# Swapping residues in a nanobody against YhbY

The target was the ribosome assembly RNA-binding protein YhbY from Eubacteriales.

Target sequence: MINGKQRAMLRKMGNRLDPTIQIGKGGINENVINEARRELFDKELVKISVLRNVPESTKQISDEIARQTGAEVVQVIGRKFVLYKRNEEEPIIML

Starting nanobody, numbered sequentially: DVQLQASGGGSVQAGGSLRLSCVASQNISSFYFMGWYRQVPGSQRERVALIVAGEIWYAGSVEGRFTISRDNAKNSIYLQMNNLKPEDSAVYYCRAHDSRSYWGQGTQVTVSS

This is the structural model for those sequences.
């Protein structure tokens, strides 16, 4: 689990990211989870956007994807959120 | 395929300065990760200074003495090394990472007391 200093650093990094995954009416599905897993493995961070037509809250979606990927939620801002997962074999973000 | 060319190493007395350069064959503005590593024979390669998603990190042993920077117009990153110490002697490697890692060939830095 990341501490407050580590979270602050991750938030700064997340602010510079563009979303690479969008969640639409299909909601959370296997493709979304696999894309998130791949990006977390490759970059340790992923920013995901939730389209307006999705009935679940962005927080609900972020918590569920974090659970399924083993990631931590770094931040939720509006309809976007950032997840973090350390690559234990080759970390690239130094916290 | 990305190619990285590191240069700027050399011999210097303790307290001196060197500036390392790493030139990429492609536009570097798209790289998620760029940075400098160093290796002493018989040891593991260690992280020195990194830029990850636009944020800069330094190893504690070099913080305040080394500065990483990049020049997108020249497709280059640099490592300005000030107040060099004998323990900074190593082969310095640059690394770029997007979906895979690319490594430069390395440049030797030797600091004499």
């Amino acid at each position: 689990m990341i501490n407050g200093k580590q979270r602050a650093m991750l938030r700064k990094m997340g602010n510079r990211l563009d979303p690479t995954i969008q969640i639409g009416k299909g909601g959370i599905n296997e493709n979304v989870i696999n894309e998130a897993r791949r990006e977390l493995f490759d970059k340790e961070l992923v920013k995901i956007s939730v389209l307006r037509n999705v009935p679940e809250s962005t927080k609900q979606i972020s918590d569920e994807i974090a659970r399924q990927t083993g990631a931590e939620v770094v931040q939720v801002i509006g309809r976007k959120f950032v997840l973090y997962k350390r690559n234990e074999e080759e970390p690239i973000i130094m916290l | 395929d990305v190619q990285l060319q590191a240069s700027g190493g050399g011999s210097v007395q303790a307290g001196g300065s060197l500036r390392l350069s790493c030139v990429a064959s492609q536009n570097i503005s798209s790289f998620y990760f760029m940075g400098w590593y160093r290796q002493v024979p018989g040891s593991q390669r260690e992280r020195v200074a990194l830029i990850v998603a636009g944020e800069i990190w330094y190893a504690g042993s070099v913080e305040g003495r080394f500065t990483i920077s990049r020049d997108n117009a020249k497709n280059s990153i640099y490592l300005q090394m000030n107040n060099l110490k004998p323990e900074d002697s190593a082969v310095y490697y640059c690394r770029a990472h997007d979906s895979r890692s690319y490594w430069g060939q390395g440049t030797q830095v030797t600091v004499s007391s």

All structures and binding effects here were computed, not measured.

## Trial 1: E55R and R95L

The binder's Glu55 (CDR2) formed salt bridges with target Lys12 and Arg16, and its Arg95 (CDR3) formed one with target Glu90. The binder with both swaps was predicted to be a far weaker hit than the starting sequence. No reliable pose emerged. Reversing one charge and deleting the other probably broke both pairings.

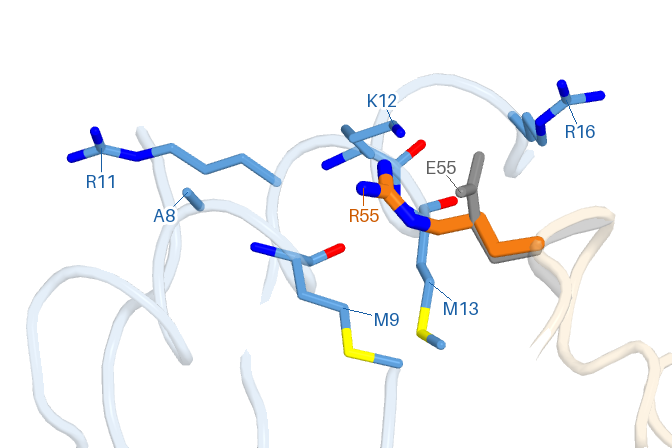
E55R overlaid on the parent's pose near target Lys12, Met13 and Arg16 (old side chain gray, new orange, target blue). These views use one predicted model apiece and draw its polar contacts as dashes; the description keeps to bonds found in a majority of the models.

## Trial 2: A53V and S99Y

Ala53 (CDR2) rested against target Met13, while Ser99 (CDR3) only grazed target Asp42. The computed consequence for complex formation was a gain, making this the parent sequence.

Val53 added contacts with target Leu17 and Arg16, including a backbone hydrogen bond to the arginine. Tyr99 lay against target Glu39 and Lys43, hydrogen-bonding to the former. Either larger side chain could have helped by covering more surface.

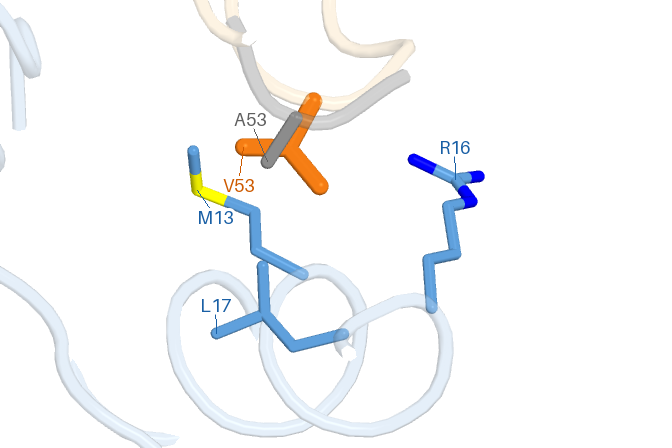
A53V beside target Met13, Arg16 and Leu17.

## Trial 3: R95K and H97K

Arg95 paired with target Glu90, and His97 (CDR3) hydrogen-bonded to the backbone of target Asp42. The mutant's predicted binding was preserved, and the parent sequence stayed.

Lys95 kept the salt bridge, suggesting that either positive residue could serve. Lys97 hardly reached Asp42, so the histidine's hydrogen bond seemed dispensable.

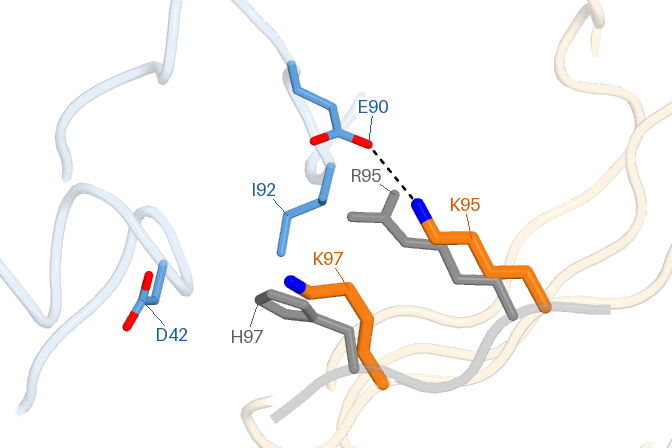
R95K and H97K with target Asp42, Glu90 and Ile92.

## Trial 4: F33Y and Y99I

Phe33 (CDR1) packed against target Ile92, and Tyr99 against target Glu39 and Lys43. The variant's affinity was estimated to be far below that of the parent sequence. Without a dependable pose, the cause was unclear: a hydroxyl beside hydrophobic Ile92 or a branched, nonpolar residue among charges could each have been costly.

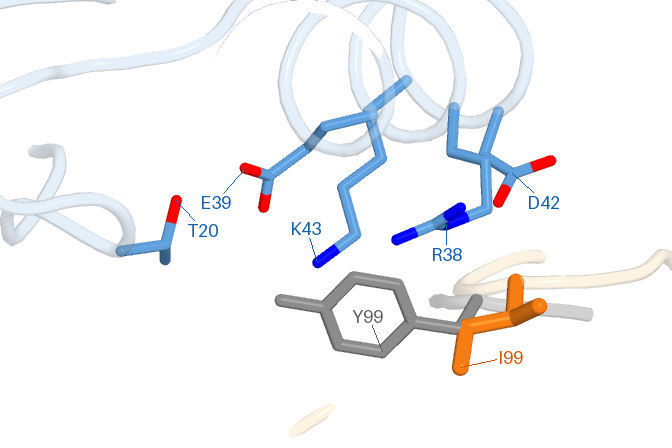
Y99I near target Glu39, Asp42 and Lys43.

## Trial 5: V52I and V53I

Both CDR2 valines touched target Met13, and Val53 also met target Arg16 and Leu17. The double isoleucine binder was modelled as a much weaker hit than the parent sequence. It found no convincing pose. Each swap added just one carbon, so the fit against this target helix may already have been snug.

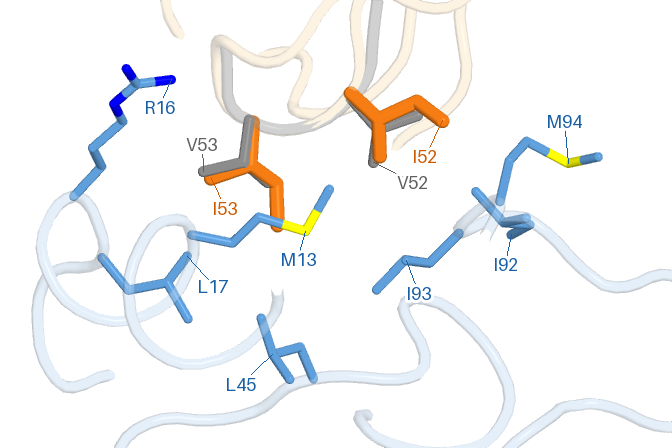
V52I and V53I near target Met13, Arg16 and Leu17.

## Trial 6: V52M and W57F

In CDR2, Val52 leaned on target Met13 and Trp57 on target Met94. The predicted effect on complex formation was a large loss. The binder could not be placed with confidence. Both replacements were hydrophobic, which suggested that shape mattered at one or both positions.

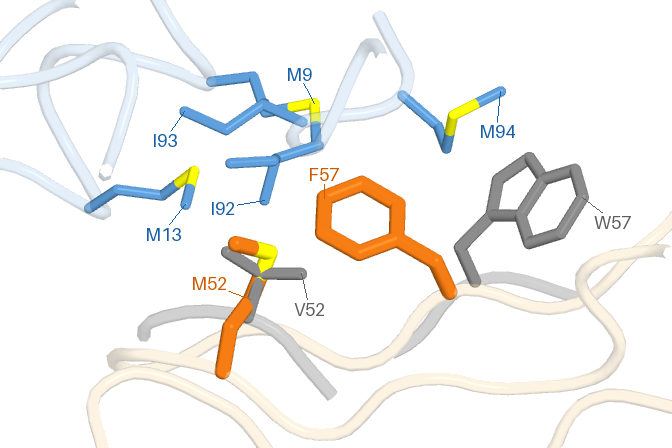
V52M and W57F near target Met13, Ile92 and Met94.

## Trial 7: Y32R and E55D

Tyr32 (CDR1) contacted target Leu17, Lys43 and Ile92 and hydrogen-bonded to the Lys43 backbone. Glu55 bridged target Lys12 and Arg16. The mutant's computed binding was greatly diminished, with no trustworthy pose. Arginine may have clashed with Lys43's charge, and the shorter aspartate may have fallen short of its partners.

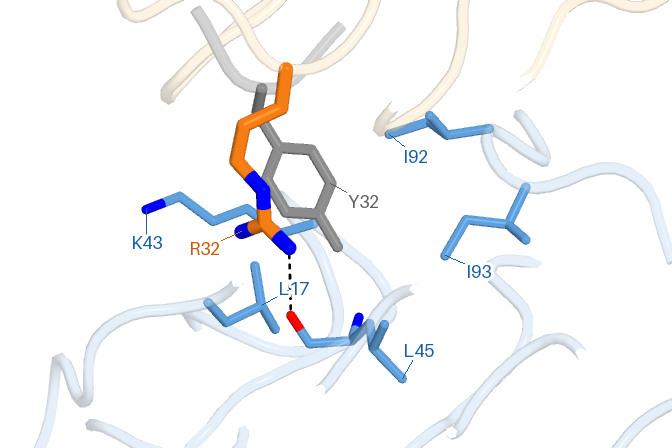
Y32R near target Leu17, Lys43 and Ile92.

## Trial 8: Y32I and E55D

Here Tyr32's ring, beside target Leu17, Lys43 and Ile92, gave way to isoleucine, and the salt-bridging Glu55 was again shortened. Estimated affinity was far lower than for the parent sequence, and the pose was again unresolved. Isoleucine offers neither a flat face nor a hydroxyl, but its effect could not be separated from E55D's.

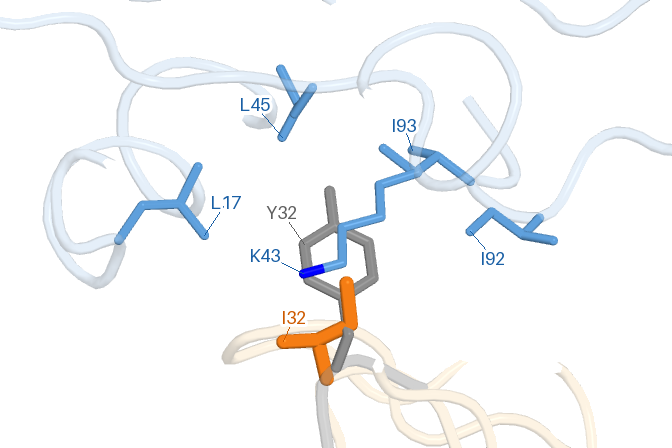
Y32I overlaid on the parent's pose near target Leu17, Lys43 and Ile92.

## Trial 9: Y32R

This time only Tyr32, with its hydrogen bond to the target Lys43 backbone, was replaced. The binder was predicted to be a far weaker hit than the parent sequence.

Arg32 still touched target Leu17 and Lys43 and hydrogen-bonded to the backbone of target Leu45. However, it lost Ile92 and brought a positive charge close to Lys43, so repulsion and poorer packing were likely causes.

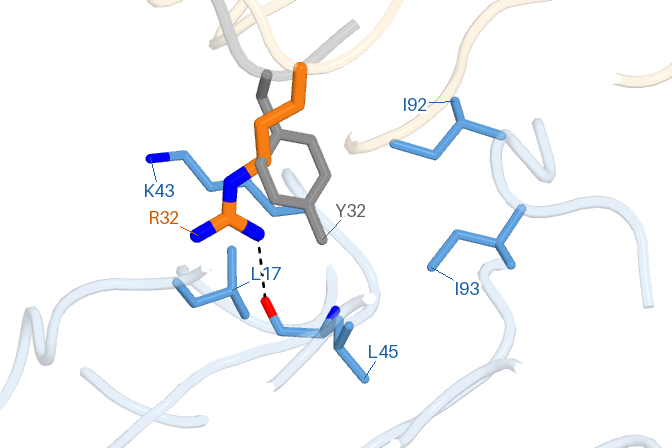
Y32R with target Leu17, Lys43 and Leu45.

## Trial 10: R95T

Arg95's partner was Glu90, in a loop near the target's C-terminus. Threonine's computed consequence for complex formation was a large loss, and no credible pose remained. Since lysine had been tolerated, this single swap pointed to a need for a long, positive side chain.

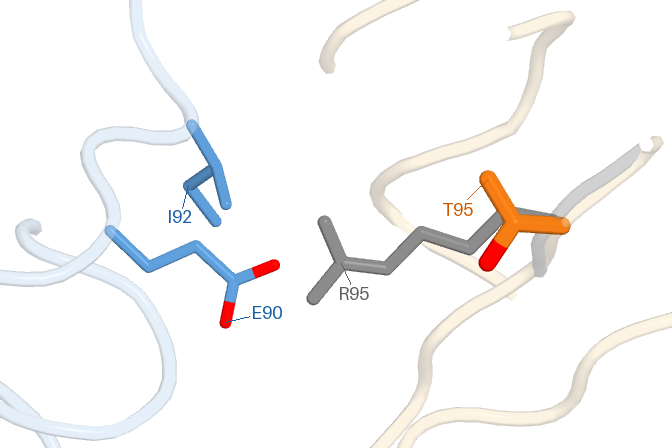
R95T overlaid on the parent's pose near target Glu90 and Ile92.

## Trial 11: Y32F

This swap removed only the hydroxyl from Tyr32, which touched target Leu17, Lys43 and Ile92. The mutant's predicted binding was diminished, though less than with arginine.

Phe32 kept Lys43 and Ile92 but lost Leu17 and the hydrogen bond to the Lys43 backbone. The ring apparently worked better with a hydrogen-bond donor.

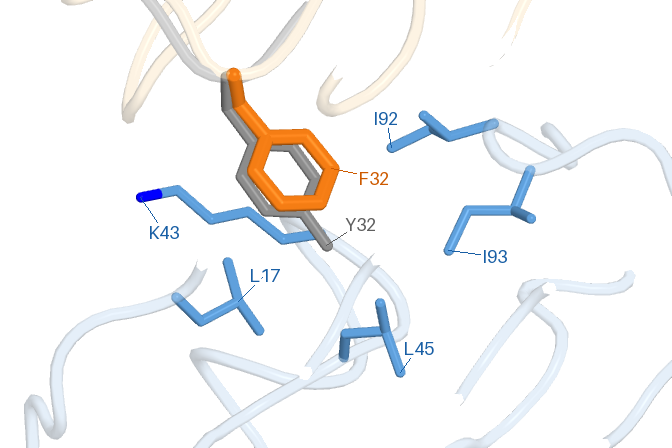
Y32F with target Leu17, Lys43 and Ile92.

## Trial 12: D98N

Asp98 (CDR3) formed a salt bridge with target Lys43. The variant's affinity was estimated to be higher than that of the parent sequence, which it replaced.

Asn98 hydrogen-bonded to Lys43 instead, while the binder's His97 and Tyr99 made new contacts with target Asp42. Removing a negative charge near Asp42 and Glu39 may have let the loop settle closer.

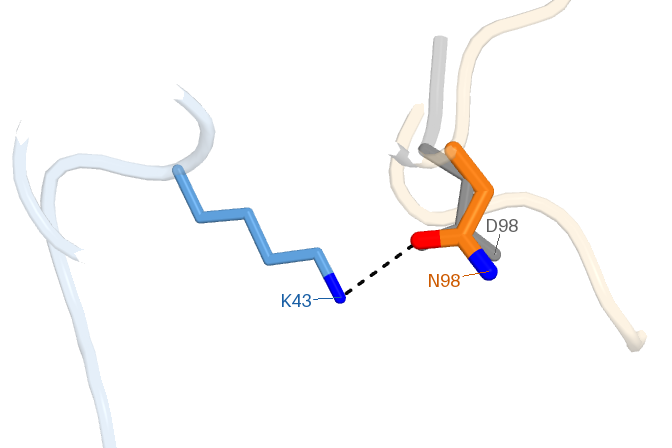
D98N beside target Lys43.

## Trial 13: Y32W and F33M

Tyr32 now touched target Lys43 and Ile92, still bonding to the lysine's backbone, and Phe33 also touched Ile92. The binder with both swaps was predicted to be a stronger hit and became the parent sequence.

Trp32 kept that hydrogen bond and spread across target Leu17, Lys43 and Leu45, while Met33 covered Ile92. Asn98 lost its bond to Lys43. A broader ring that retained a donor plausibly helped, though neither swap was tested alone.

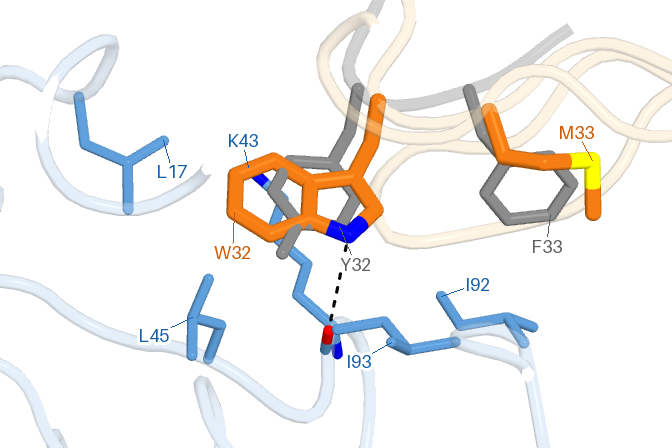
Y32W and F33M with target Leu17, Lys43, Leu45 and Ile92.

## Trial 14: Y99S

Tyr99 lay across target Glu39, Asp42 and Lys43, hydrogen-bonding to Glu39 and Lys43. Restoring serine made essentially no difference to modelled complex formation, and the parent sequence was kept.

Ser99 merely brushed Asp42, so tyrosine's contacts apparently added little net benefit. That hinted that A53V mattered more in trial 2, although the background had since changed.

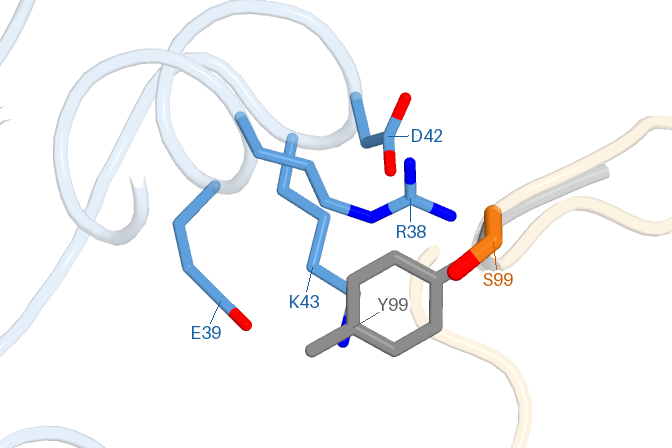
Y99S near target Glu39, Asp42 and Lys43.

## Trial 15: G54L and W57K

Gly54 (CDR2) scarcely touched target Arg16, and Trp57 sat against target Met94. The mutant's predicted binding was sharply diminished, with no reliable placement. Lysine would be a poor partner for methionine, and losing glycine might have strained the loop.

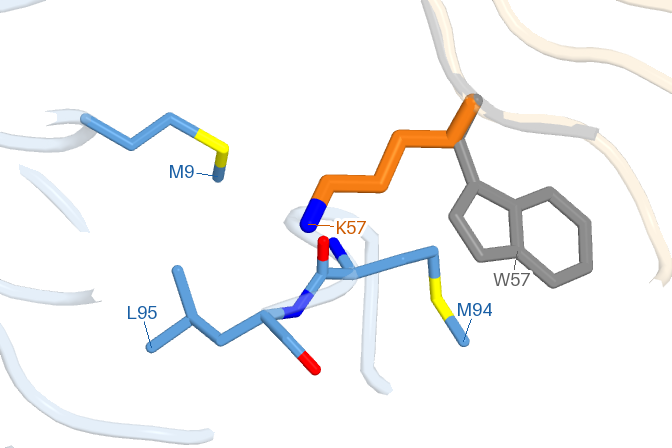
W57K overlaid on the parent's pose near target Met9, Met94 and Leu95.

## Trial 16: G54Y and E55D

Gly54 sat just off target Arg16. Glu55 paired with Lys12 and Arg16 and also touched target Met9 and Met13. The variant's estimated affinity was lower than that of the parent sequence.

Tyr54 reached Arg16, but Asp55 kept only Met13, losing both salt bridges, and the binder's Val53 lost its contacts with Met13 and Arg16. The shorter acid, the bulky ring or both may have unseated CDR2.

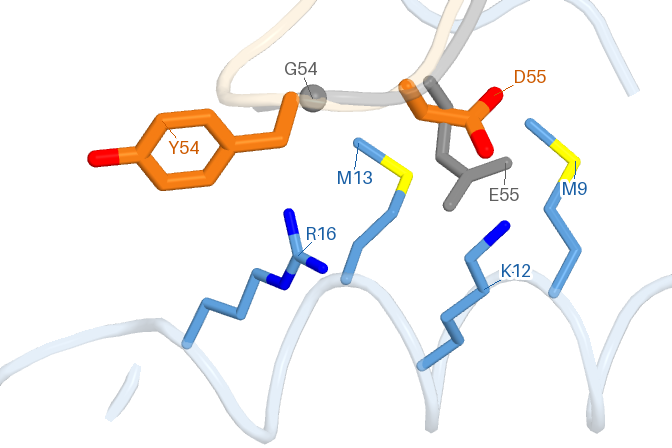
G54Y and E55D with target Lys12, Met13 and Arg16.

## Trial 17: V53W

Val53 nestled against target Met13 and Arg16, with a backbone hydrogen bond to the latter. The tryptophan binder was predicted to be a far weaker hit than the parent sequence.

Trp53 gave up Arg16 and reached target Leu17, Lys43, Leu45 and Ile93. The binder's Trp32 lost Leu17, Leu45 and its hydrogen bond to the Lys43 backbone, suggesting that the two rings competed for one site.

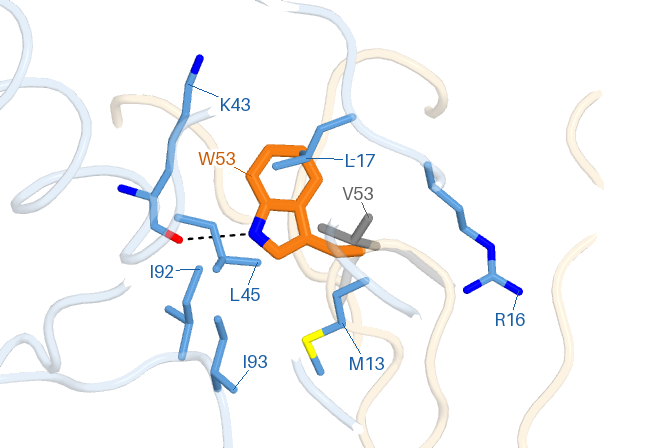
V53W with target Met13, Leu17, Lys43 and Leu45.

## The resulting design

The best design came from trial 13 and carried Y32W, F33M, A53V, D98N and S99Y. Its interface was modelled confidently, and its predicted binding was far better than at the start.

Final sequence: DVQLQASGGGSVQAGGSLRLSCVASQNISSFWMMGWYRQVPGSQRERVALIVVGEIWYAGSVEGRFTISRDNAKNSIYLQMNNLKPEDSAVYYCRAHNYRSYWGQGTQVTVSS

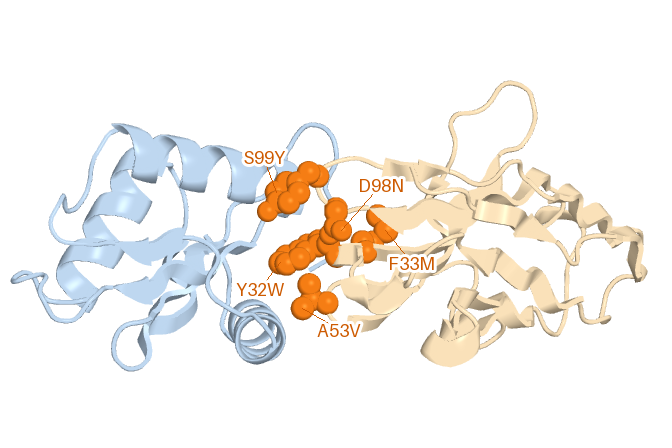
The final complex, with target pale blue, binder pale orange and changed side chains as orange spheres.

## What YhbY wants from a binder

The predictions favored an aromatic hydrogen-bond donor at binder position 32, against target Leu17, Leu45 and the Lys43 backbone; the best design paired Trp32 with Met33 on target Ile92. They also favored compact valines at 52 and 53 against target Met13. Trp57, Leu50 and framework Arg47 covered target Met94, though none was varied alone.

Charge appeared to matter at both ends: arginine or lysine at 95 for target Glu90, and glutamate at 55 for target Lys12 and Arg16, although 55 was only changed alongside other positions. Neutral asparagine beat aspartate at 98, while 97 and 99 showed some tolerance.

The predictions argued against a positive charge at 32, losing the charge at 95 and bulk at 53, and less conclusively against shortening Glu55 or replacing Gly54 or Trp57. Extra contacts were no help when they displaced a well-seated neighbor.